# A nanobody against tubulin-specific chaperone A, one mutation step at a time

The surface this nanobody covers is helical, with tyrosines and a methionine set among many charged side chains. It belongs to tubulin-specific chaperone A from Araneoidea.

Target sequence: MVYCCKIDEITRITKEVYYYEKEVVREKQRLEKLKNEGKDEYVLKNQEEVIRESARMVPYCMNELQAAYTELKALLESESNLSETEEYQTSTTILKDAGALLAQ

Starting nanobody: EVQLVESGGGVVQPGGSLRLSCAASGFTLSRSAVYWYRQAAGIERELIARIYRGGITFYVDSVKGRFTISRDNSENTMYLQMNSLRAEDTGLYYCAAMDPDMDDPDGAEYWGQGTLVTVSS

Modelled complex:
């Protein structure tokens, strides 16, 4: 039960990290397009603000992921005698994947 | 199916206020990042405000201090309170949402049809 909530949380945050990383790339490409189209300084400045906000969301989501990772890791360590349950094994896989993302 | 419906647009004098609503169905706003965009005639749609599922907000400088984005999770509705309106705020206002429960992170954005705000003497 507790594992399911934490698995869902980590899965959701992981998707958001990838979404915002891709958003930063897309919004930078949009800035270059606007420059090439000769848009005025106000339009370009607004797009730079969008890039900065999207870029800030990546570390924000990584901090949330770290907290959820730490909580799930502590749960797995306290319940290591249950290592054969499907929920435990799924949690171990999710933790490994989240740990890899956090280590980037 | 996911649906976003904007309302609350209208005609207002400079210096006036409006409150826009964005009612969501088919997903839960408390789990989503939600956005307001605006589009003036002949201009590309621009992001003006965002509220992330944890309550963090973002505003572009042109609306900061005048506009407030908020969310009522019990009604699954997002709001944009617009104060001290100016002629340059005239445009079509869209809400949009990113749904993290979708399997396609590149295409997980949904859009409303827009509500028109006109700031005119």

The structures and every shift in binding are computed predictions, with no measurement to confirm them. Residues are numbered sequentially along each chain, without an antibody numbering scheme. Every mutation is in the binder, and each step is built on, and compared with, the best design so far.

## Step 1: Y35F

Y35 in CDR1 hydrogen-bonds to target Y19. Is Y35F, which removes the hydroxyl, tolerated without loss of predicted affinity?

Result: Yes, and predicted affinity even improves, so Y35F is carried forward. F35 rests against target Y19, and binder F58 gains contact with target V50. A nonpolar neighbour seems to suit this tyrosine better than a hydrogen-bonding one.

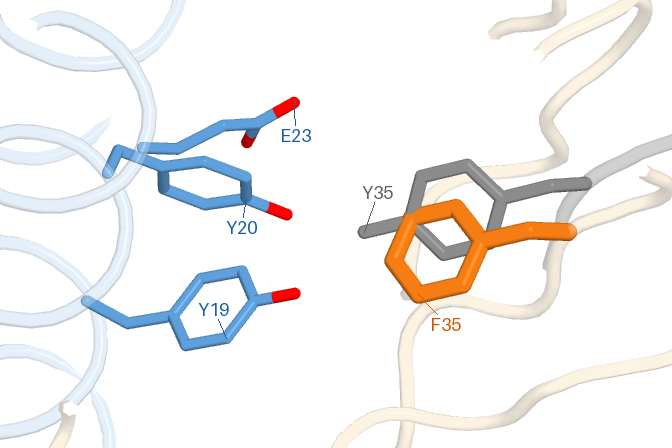
Y35F beside target Y19, Y20 and E23, with the old side chain gray, the new one orange and target residues blue. Here and below, any dashes link polar atoms that lie close in one sampled model; the text goes by what most predictions agree on, which may be fewer bonds.

## Step 2: F35R/R53K

F35 touches target Y19, while R53 in CDR2 lies against target R12 and forms salt bridges with E16 and E64. What is your verdict on F35R/R53K: a help, a hindrance, or neither?

Result: A severe hindrance to predicted binding. The variant cannot be placed reliably on the target. A charge at position 35 may be costly, or lysine may fail to span both glutamates, but the two effects cannot be separated.

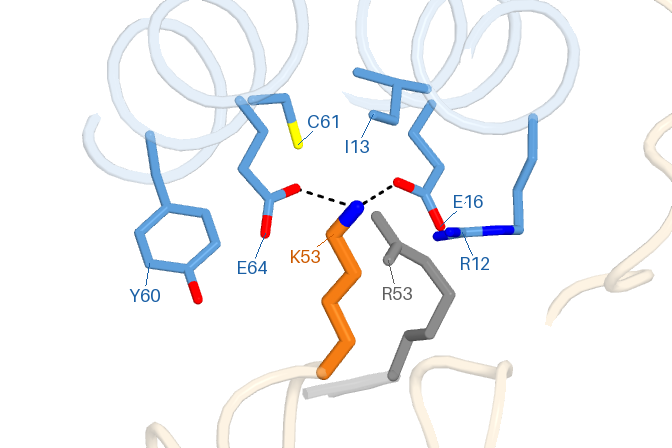
R53K with target R12, E16 and E64.

## Step 3: R53G/I56L

In CDR2, R53 pairs with target E16 and E64, and I56 leans on target Y60. In what direction, if any, would R53G/I56L move binding?

Result: Sharply downward, in the prediction, with no trustworthy arrangement of the complex. Glycine cannot supply the salt bridges and loosens the backbone, a plausible cause, though leucine's different branching may contribute.

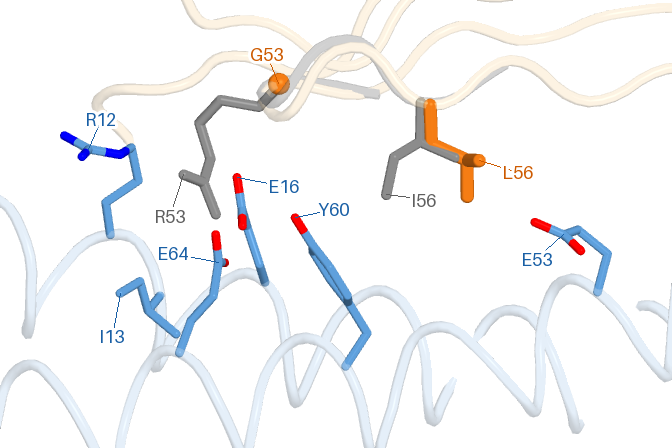
R53G/I56L laid onto the earlier design's pose, near target E16, Y60 and E64.

## Step 4: Y52I

Y52 in CDR2 sits against target Y20 and M57. Can Y52I remove its ring without loss of predicted affinity?

Result: Yes, with predicted affinity about unchanged, so Y52 stays. I52 touches target M57 and Y60, while binder R50 loses its salt bridge to target E23. One hydrophobic contact may be standing in for another.

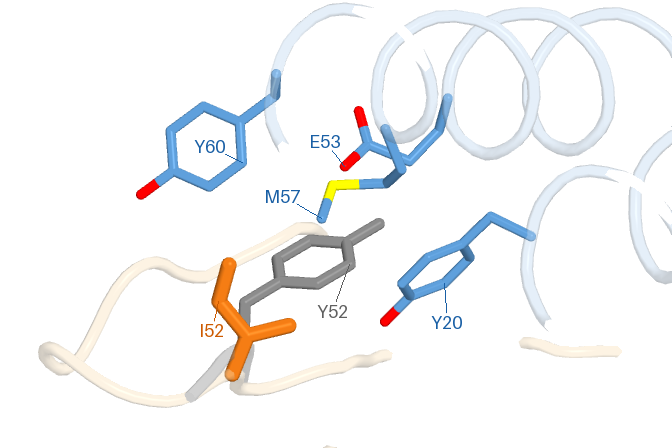
Y52I among target Y20, M57 and Y60.

## Step 5: R31N/Y52H

R31 in CDR1 holds a positive charge near target R12, and Y52 contacts target Y20 and M57. Does R31N/Y52H help, hinder, or do neither?

Result: It helps predicted binding, and both mutations are carried forward. N31 settles against target R12. H52 keeps tyrosine's partners, adds target E16 and hydrogen-bonds to Y20. Binder R50 gives up target E23 and packs against Y20, E53 and M57. Reduced repulsion and the new hydrogen bond could both matter, so neither mutation takes sole credit.

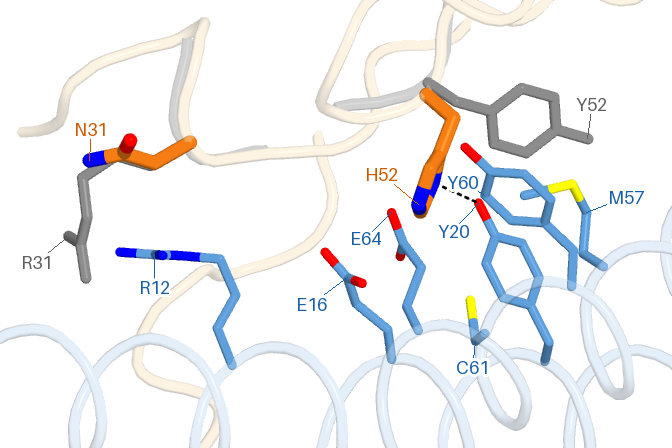
R31N/Y52H with target R12, E16, Y20 and M57.

## Step 6: F58H

F58 in CDR2 lies across target E49, V50 and E53. Which way, if at all, does F58H shift binding?

Result: Downward, by prediction. H58 reaches only target E53, and binder R50 loses its salt bridge to that glutamate. The smaller, more polar ring probably covers the valine and the glutamates' carbon chains less well.

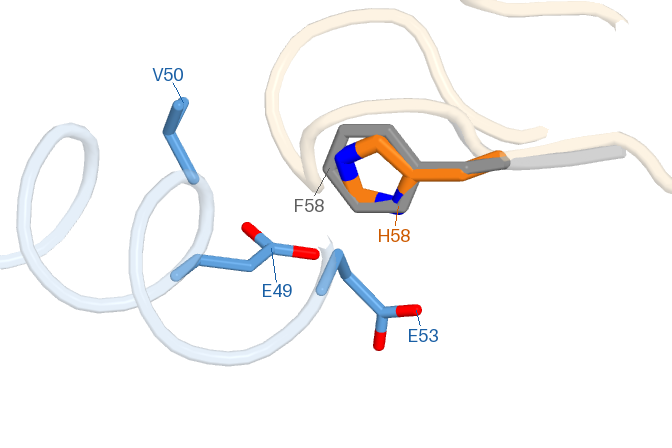
F58H beside target E49, V50 and E53.

## Step 7: M98V/D103P

In CDR3, M98 touches target E16, Y19 and Y20, whereas D103 has no lasting partner on the target. Is M98V/D103P tolerated?

Result: No, predicted affinity is lost. V98 retains only target Y19, and binder M102 stops packing against target K15 and Y19. Valine may be too short, although proline could also distort the loop without touching the target.

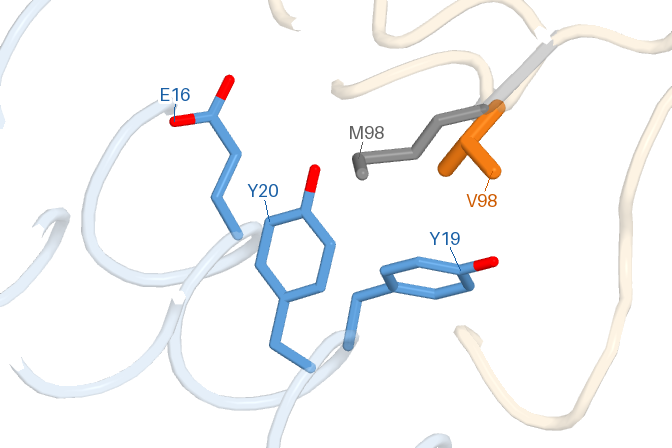
M98V with target E16, Y19 and Y20.

## Step 8: R50D

R50 in CDR2 runs along target Y20, E53 and M57, forming a salt bridge with E53. How would you judge R50D: help, hindrance, or neither?

Result: A major hindrance to modelled binding. D50 holds no stable contact, and a new salt bridge from binder K64 to target E49 does not compensate. Aspartate probably lacks both the reach and the charge to engage target E53.

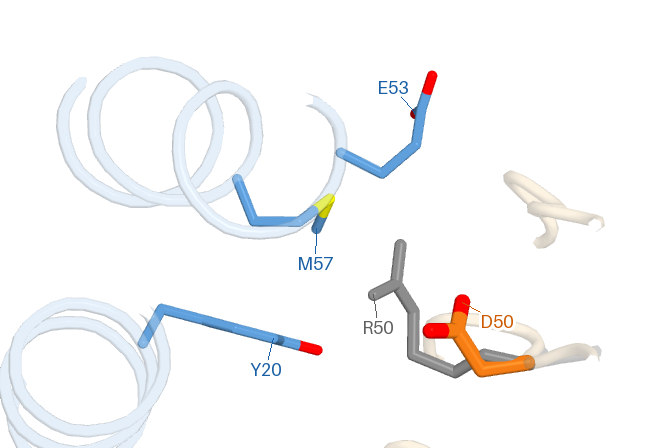
R50D near target Y20, E53 and M57.

## Step 9: A33I

A33 in CDR1 only grazes target Y20. Would the bulkier side chain of A33I move binding up, down, or nowhere?

Result: Up, in the prediction, and A33I is carried forward. I33 lies against both target Y19 and Y20, probably filling space that alanine leaves empty. In CDR3, D101 gains a salt bridge to target R12, and M102 a backbone hydrogen bond to target K15.

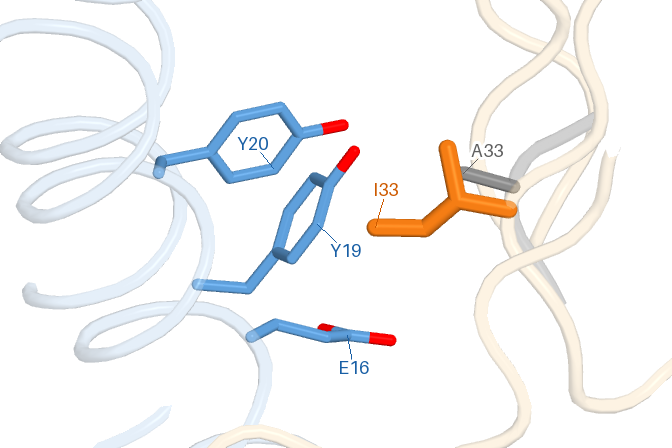
A33I beside target E16, Y19 and Y20.

## Step 10: R50S/F58V

R50 pairs with target E53 and touches M57, while F58 covers target E49, V50 and E53. Does predicted affinity hold with R50S/F58V?

Result: No, much of the predicted affinity goes, and the binder's placement becomes uncertain. Shortening both CDR2 side chains plausibly strips away the contacts around target E53, though this step cannot divide the blame.

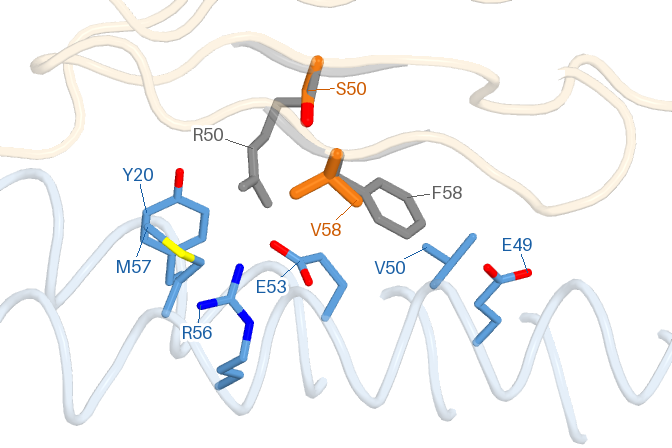
R50S/F58V laid onto the earlier design's pose, near target E49, V50, E53 and M57.

## Step 11: R50S

Here R50, the partner of target E53 and M57, changes while F58 remains. Is R50S alone a help, a hindrance, or neither?

Result: A large hindrance to computed binding. S50 makes no persistent contact with the target. Since serine is neutral, losing arginine's charge and reach appears sufficient for a steep fall, even without aspartate's repulsion.

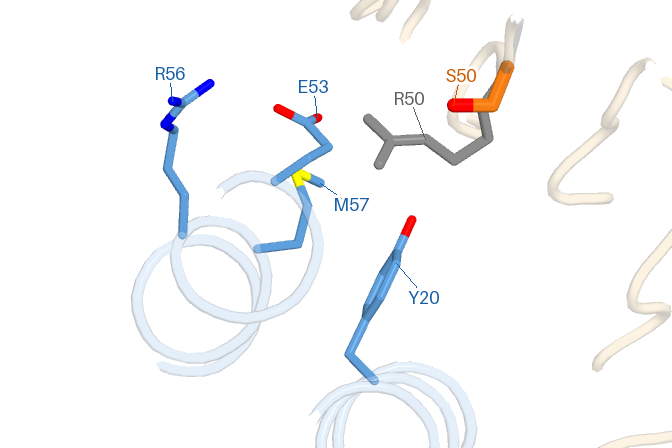
R50S with target Y20, E53, R56 and M57.

## Step 12: N31D/P100F

N31 touches target R12. P100 in CDR3 contacts target R12 and K15, with a backbone hydrogen bond to the latter. In what direction, if any, does N31D/P100F take binding?

Result: Predicted binding stays about level, and neither mutation is kept. D31 forms a salt bridge with target R12, and F100 meets target K15, E16 and Y19. However, framework E44 loses its bridge to target K33, and framework L47 leaves target V50. Gains and losses may cancel.

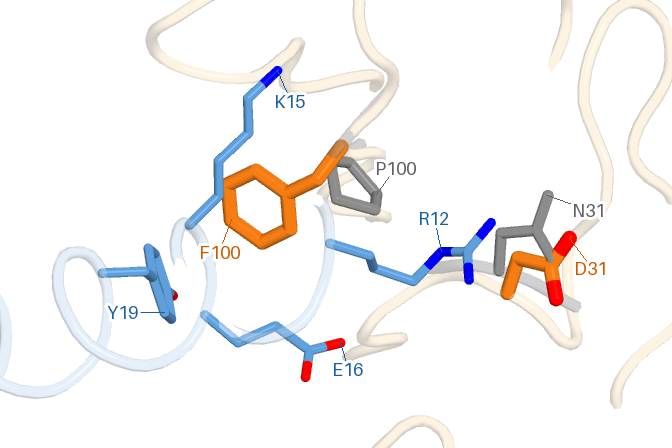
N31D/P100F among target R12, K15, E16 and Y19.

## Step 13: F35L

F35 in CDR1 sets its ring against target Y19. Is F35L tolerated at no predicted cost?

Result: Yes, modelled affinity is essentially unchanged, and F35 stays. L35 only brushes target Y19, and binder R50 loses some packing, so the contacts do not readily explain the tie. Nonpolar character may matter more here than a ring.

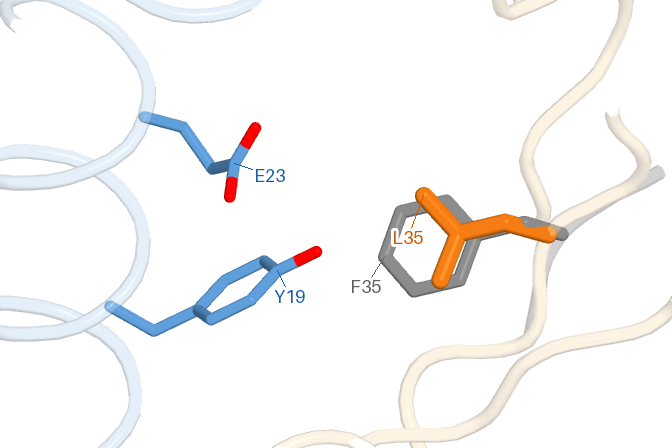
F35L beside target Y19 and E23.

## Step 14: R50Y

R50 offers target E53 a positive charge and target M57 a packing surface. What is your call on the large but neutral R50Y: help, hindrance, or neither?

Result: A strong hindrance, as predicted by the computation. Y50 still touches target M57 and hydrogen-bonds to the backbone of target E53, but the salt bridge is gone. Bulk and a hydrogen bond apparently cannot replace it.

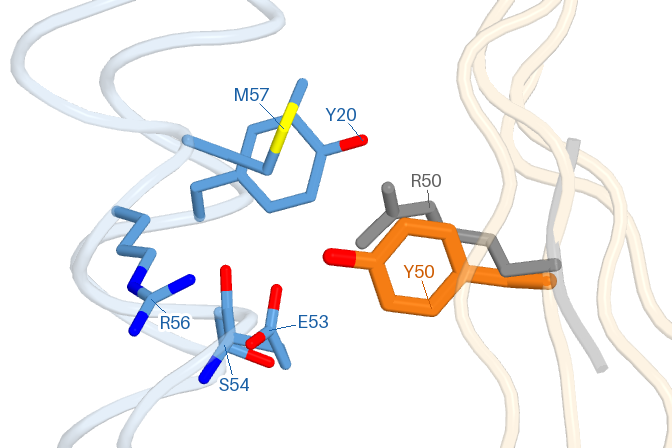
R50Y with target Y20, E53, S54 and M57.

## Step 15: R50F

The same arginine, lying against target E53 and M57, now becomes a ring without a hydroxyl. Where does R50F send binding relative to the best design so far?

Result: Downward in the prediction, though less steeply than tyrosine does. F50 keeps target M57 but loses E53, again pointing to the missing charge. The contacts leave unclear why phenylalanine costs less.

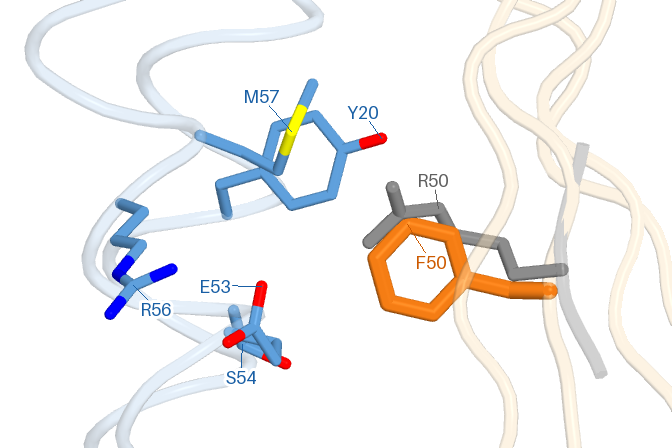
R50F near target Y20, E53 and M57.

## Step 16: P105G/E109W

In CDR3, P105 skims target K15 and Y18, while E109 hydrogen-bonds to target Y19 and forms a salt bridge with R26. Can the binder accept P105G/E109W without loss of predicted affinity?

Result: No, the predicted loss is large. W109 rests on target Y19 but makes neither polar bond, and G105 has no regular contact. The lost bonds, a floppier loop, or both could be responsible.

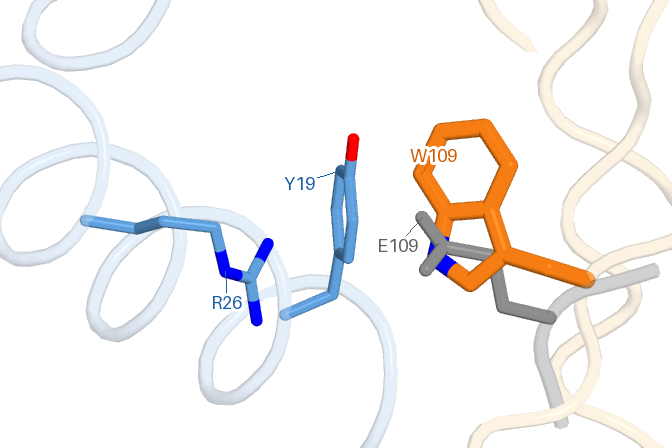
E109W beside target Y19 and R26.

## Step 17: I56V

I56 in CDR2 leans on target Y60. Is trimming one carbon with I56V a help, a hindrance, or neither?

Result: Neither, really, for predicted binding, so I56 stays. V56 hardly reaches target Y60, which suggests that close packing here contributes little.

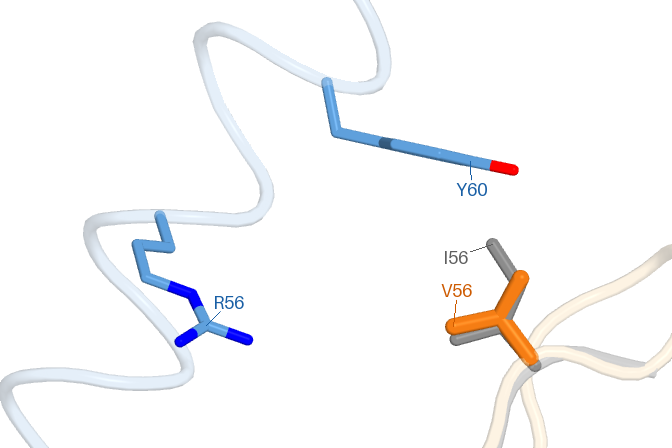
I56V with target R56 and Y60.

## Step 18: R50I/H52F

R50 engages target E53 and M57. H52 touches target E16, Y20 and M57 and hydrogen-bonds to Y20. Which way, if any, would R50I/H52F move binding?

Result: Far downward, by computation, leaving no dependable picture of the complex. These nonpolar side chains can form neither the salt bridge nor the hydrogen bond. Losing R50 may be enough, so the effect of H52F remains unknown.

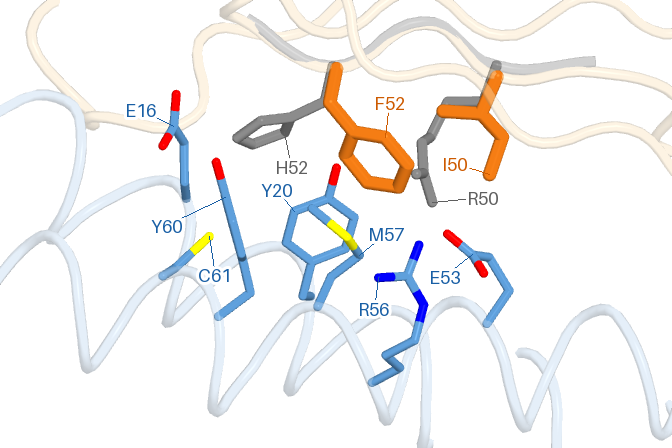
R50I/H52F laid onto the earlier design's pose, near target E16, Y20, E53 and M57.

## Step 19: R50K

R50 bridges to target E53 and lies along target M57. Is R50K, which exchanges one positive side chain for another, tolerated?

Result: Yes, with predicted affinity much the same, and R50 stays. K50 keeps the packing and salt bridge with target E53 and hydrogen-bonds to target Y20. It is the only tolerated replacement tried here, which supports a need for a positive charge on a long side chain.

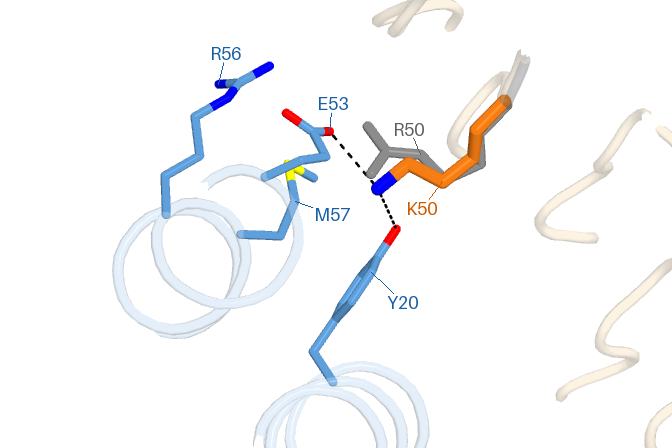
R50K among target Y20, E53, R56 and M57.

## What does this target want from a binder?

The best design overall carries R31N/A33I/Y35F/Y52H. It is predicted to bind far better than the start, with moderate confidence in its modelled interface.

Final sequence: EVQLVESGGGVVQPGGSLRLSCAASGFTLSNSIVFWYRQAAGIERELIARIHRGGITFYVDSVKGRFTISRDNSENTMYLQMNSLRAEDTGLYYCAAMDPDMDDPDGAEYWGQGTLVTVSS

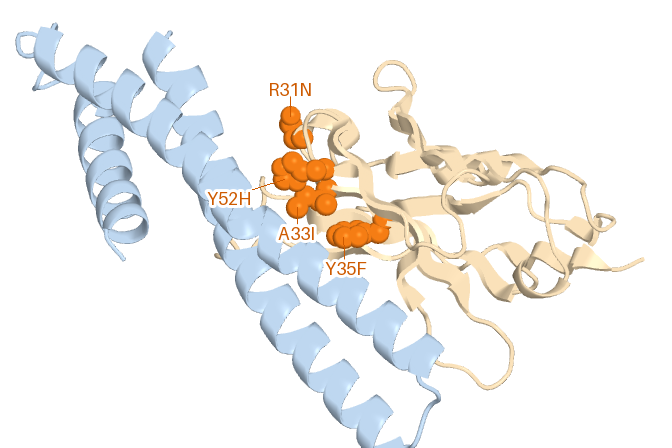
The whole final complex, with the target pale blue, the binder pale orange and side chains that differ from the start as orange spheres.

Around target Y19 and Y20, the predictions favor nonpolar binder side chains: isoleucine at 33, and phenylalanine or leucine at 35. Around target E53, they favor arginine or lysine at binder position 50 and phenylalanine over histidine at 58. Single mutations support each of these preferences.

Paired mutations give less certain advice. They favor binder N31 and H52 together, and retaining R53 for target E16 and E64, M98 for target E16 and Y19, and E109 for target Y19 and R26. Binder position 56 accepts either isoleucine or valine.

Above all, the predictions argue against a neutral or acidic residue at binder position 50. They also caution against assuming that any polar bond pays: the favored design gives up a hydrogen bond at position 35, covering the target's paired tyrosines with nonpolar side chains while matching the charges around them.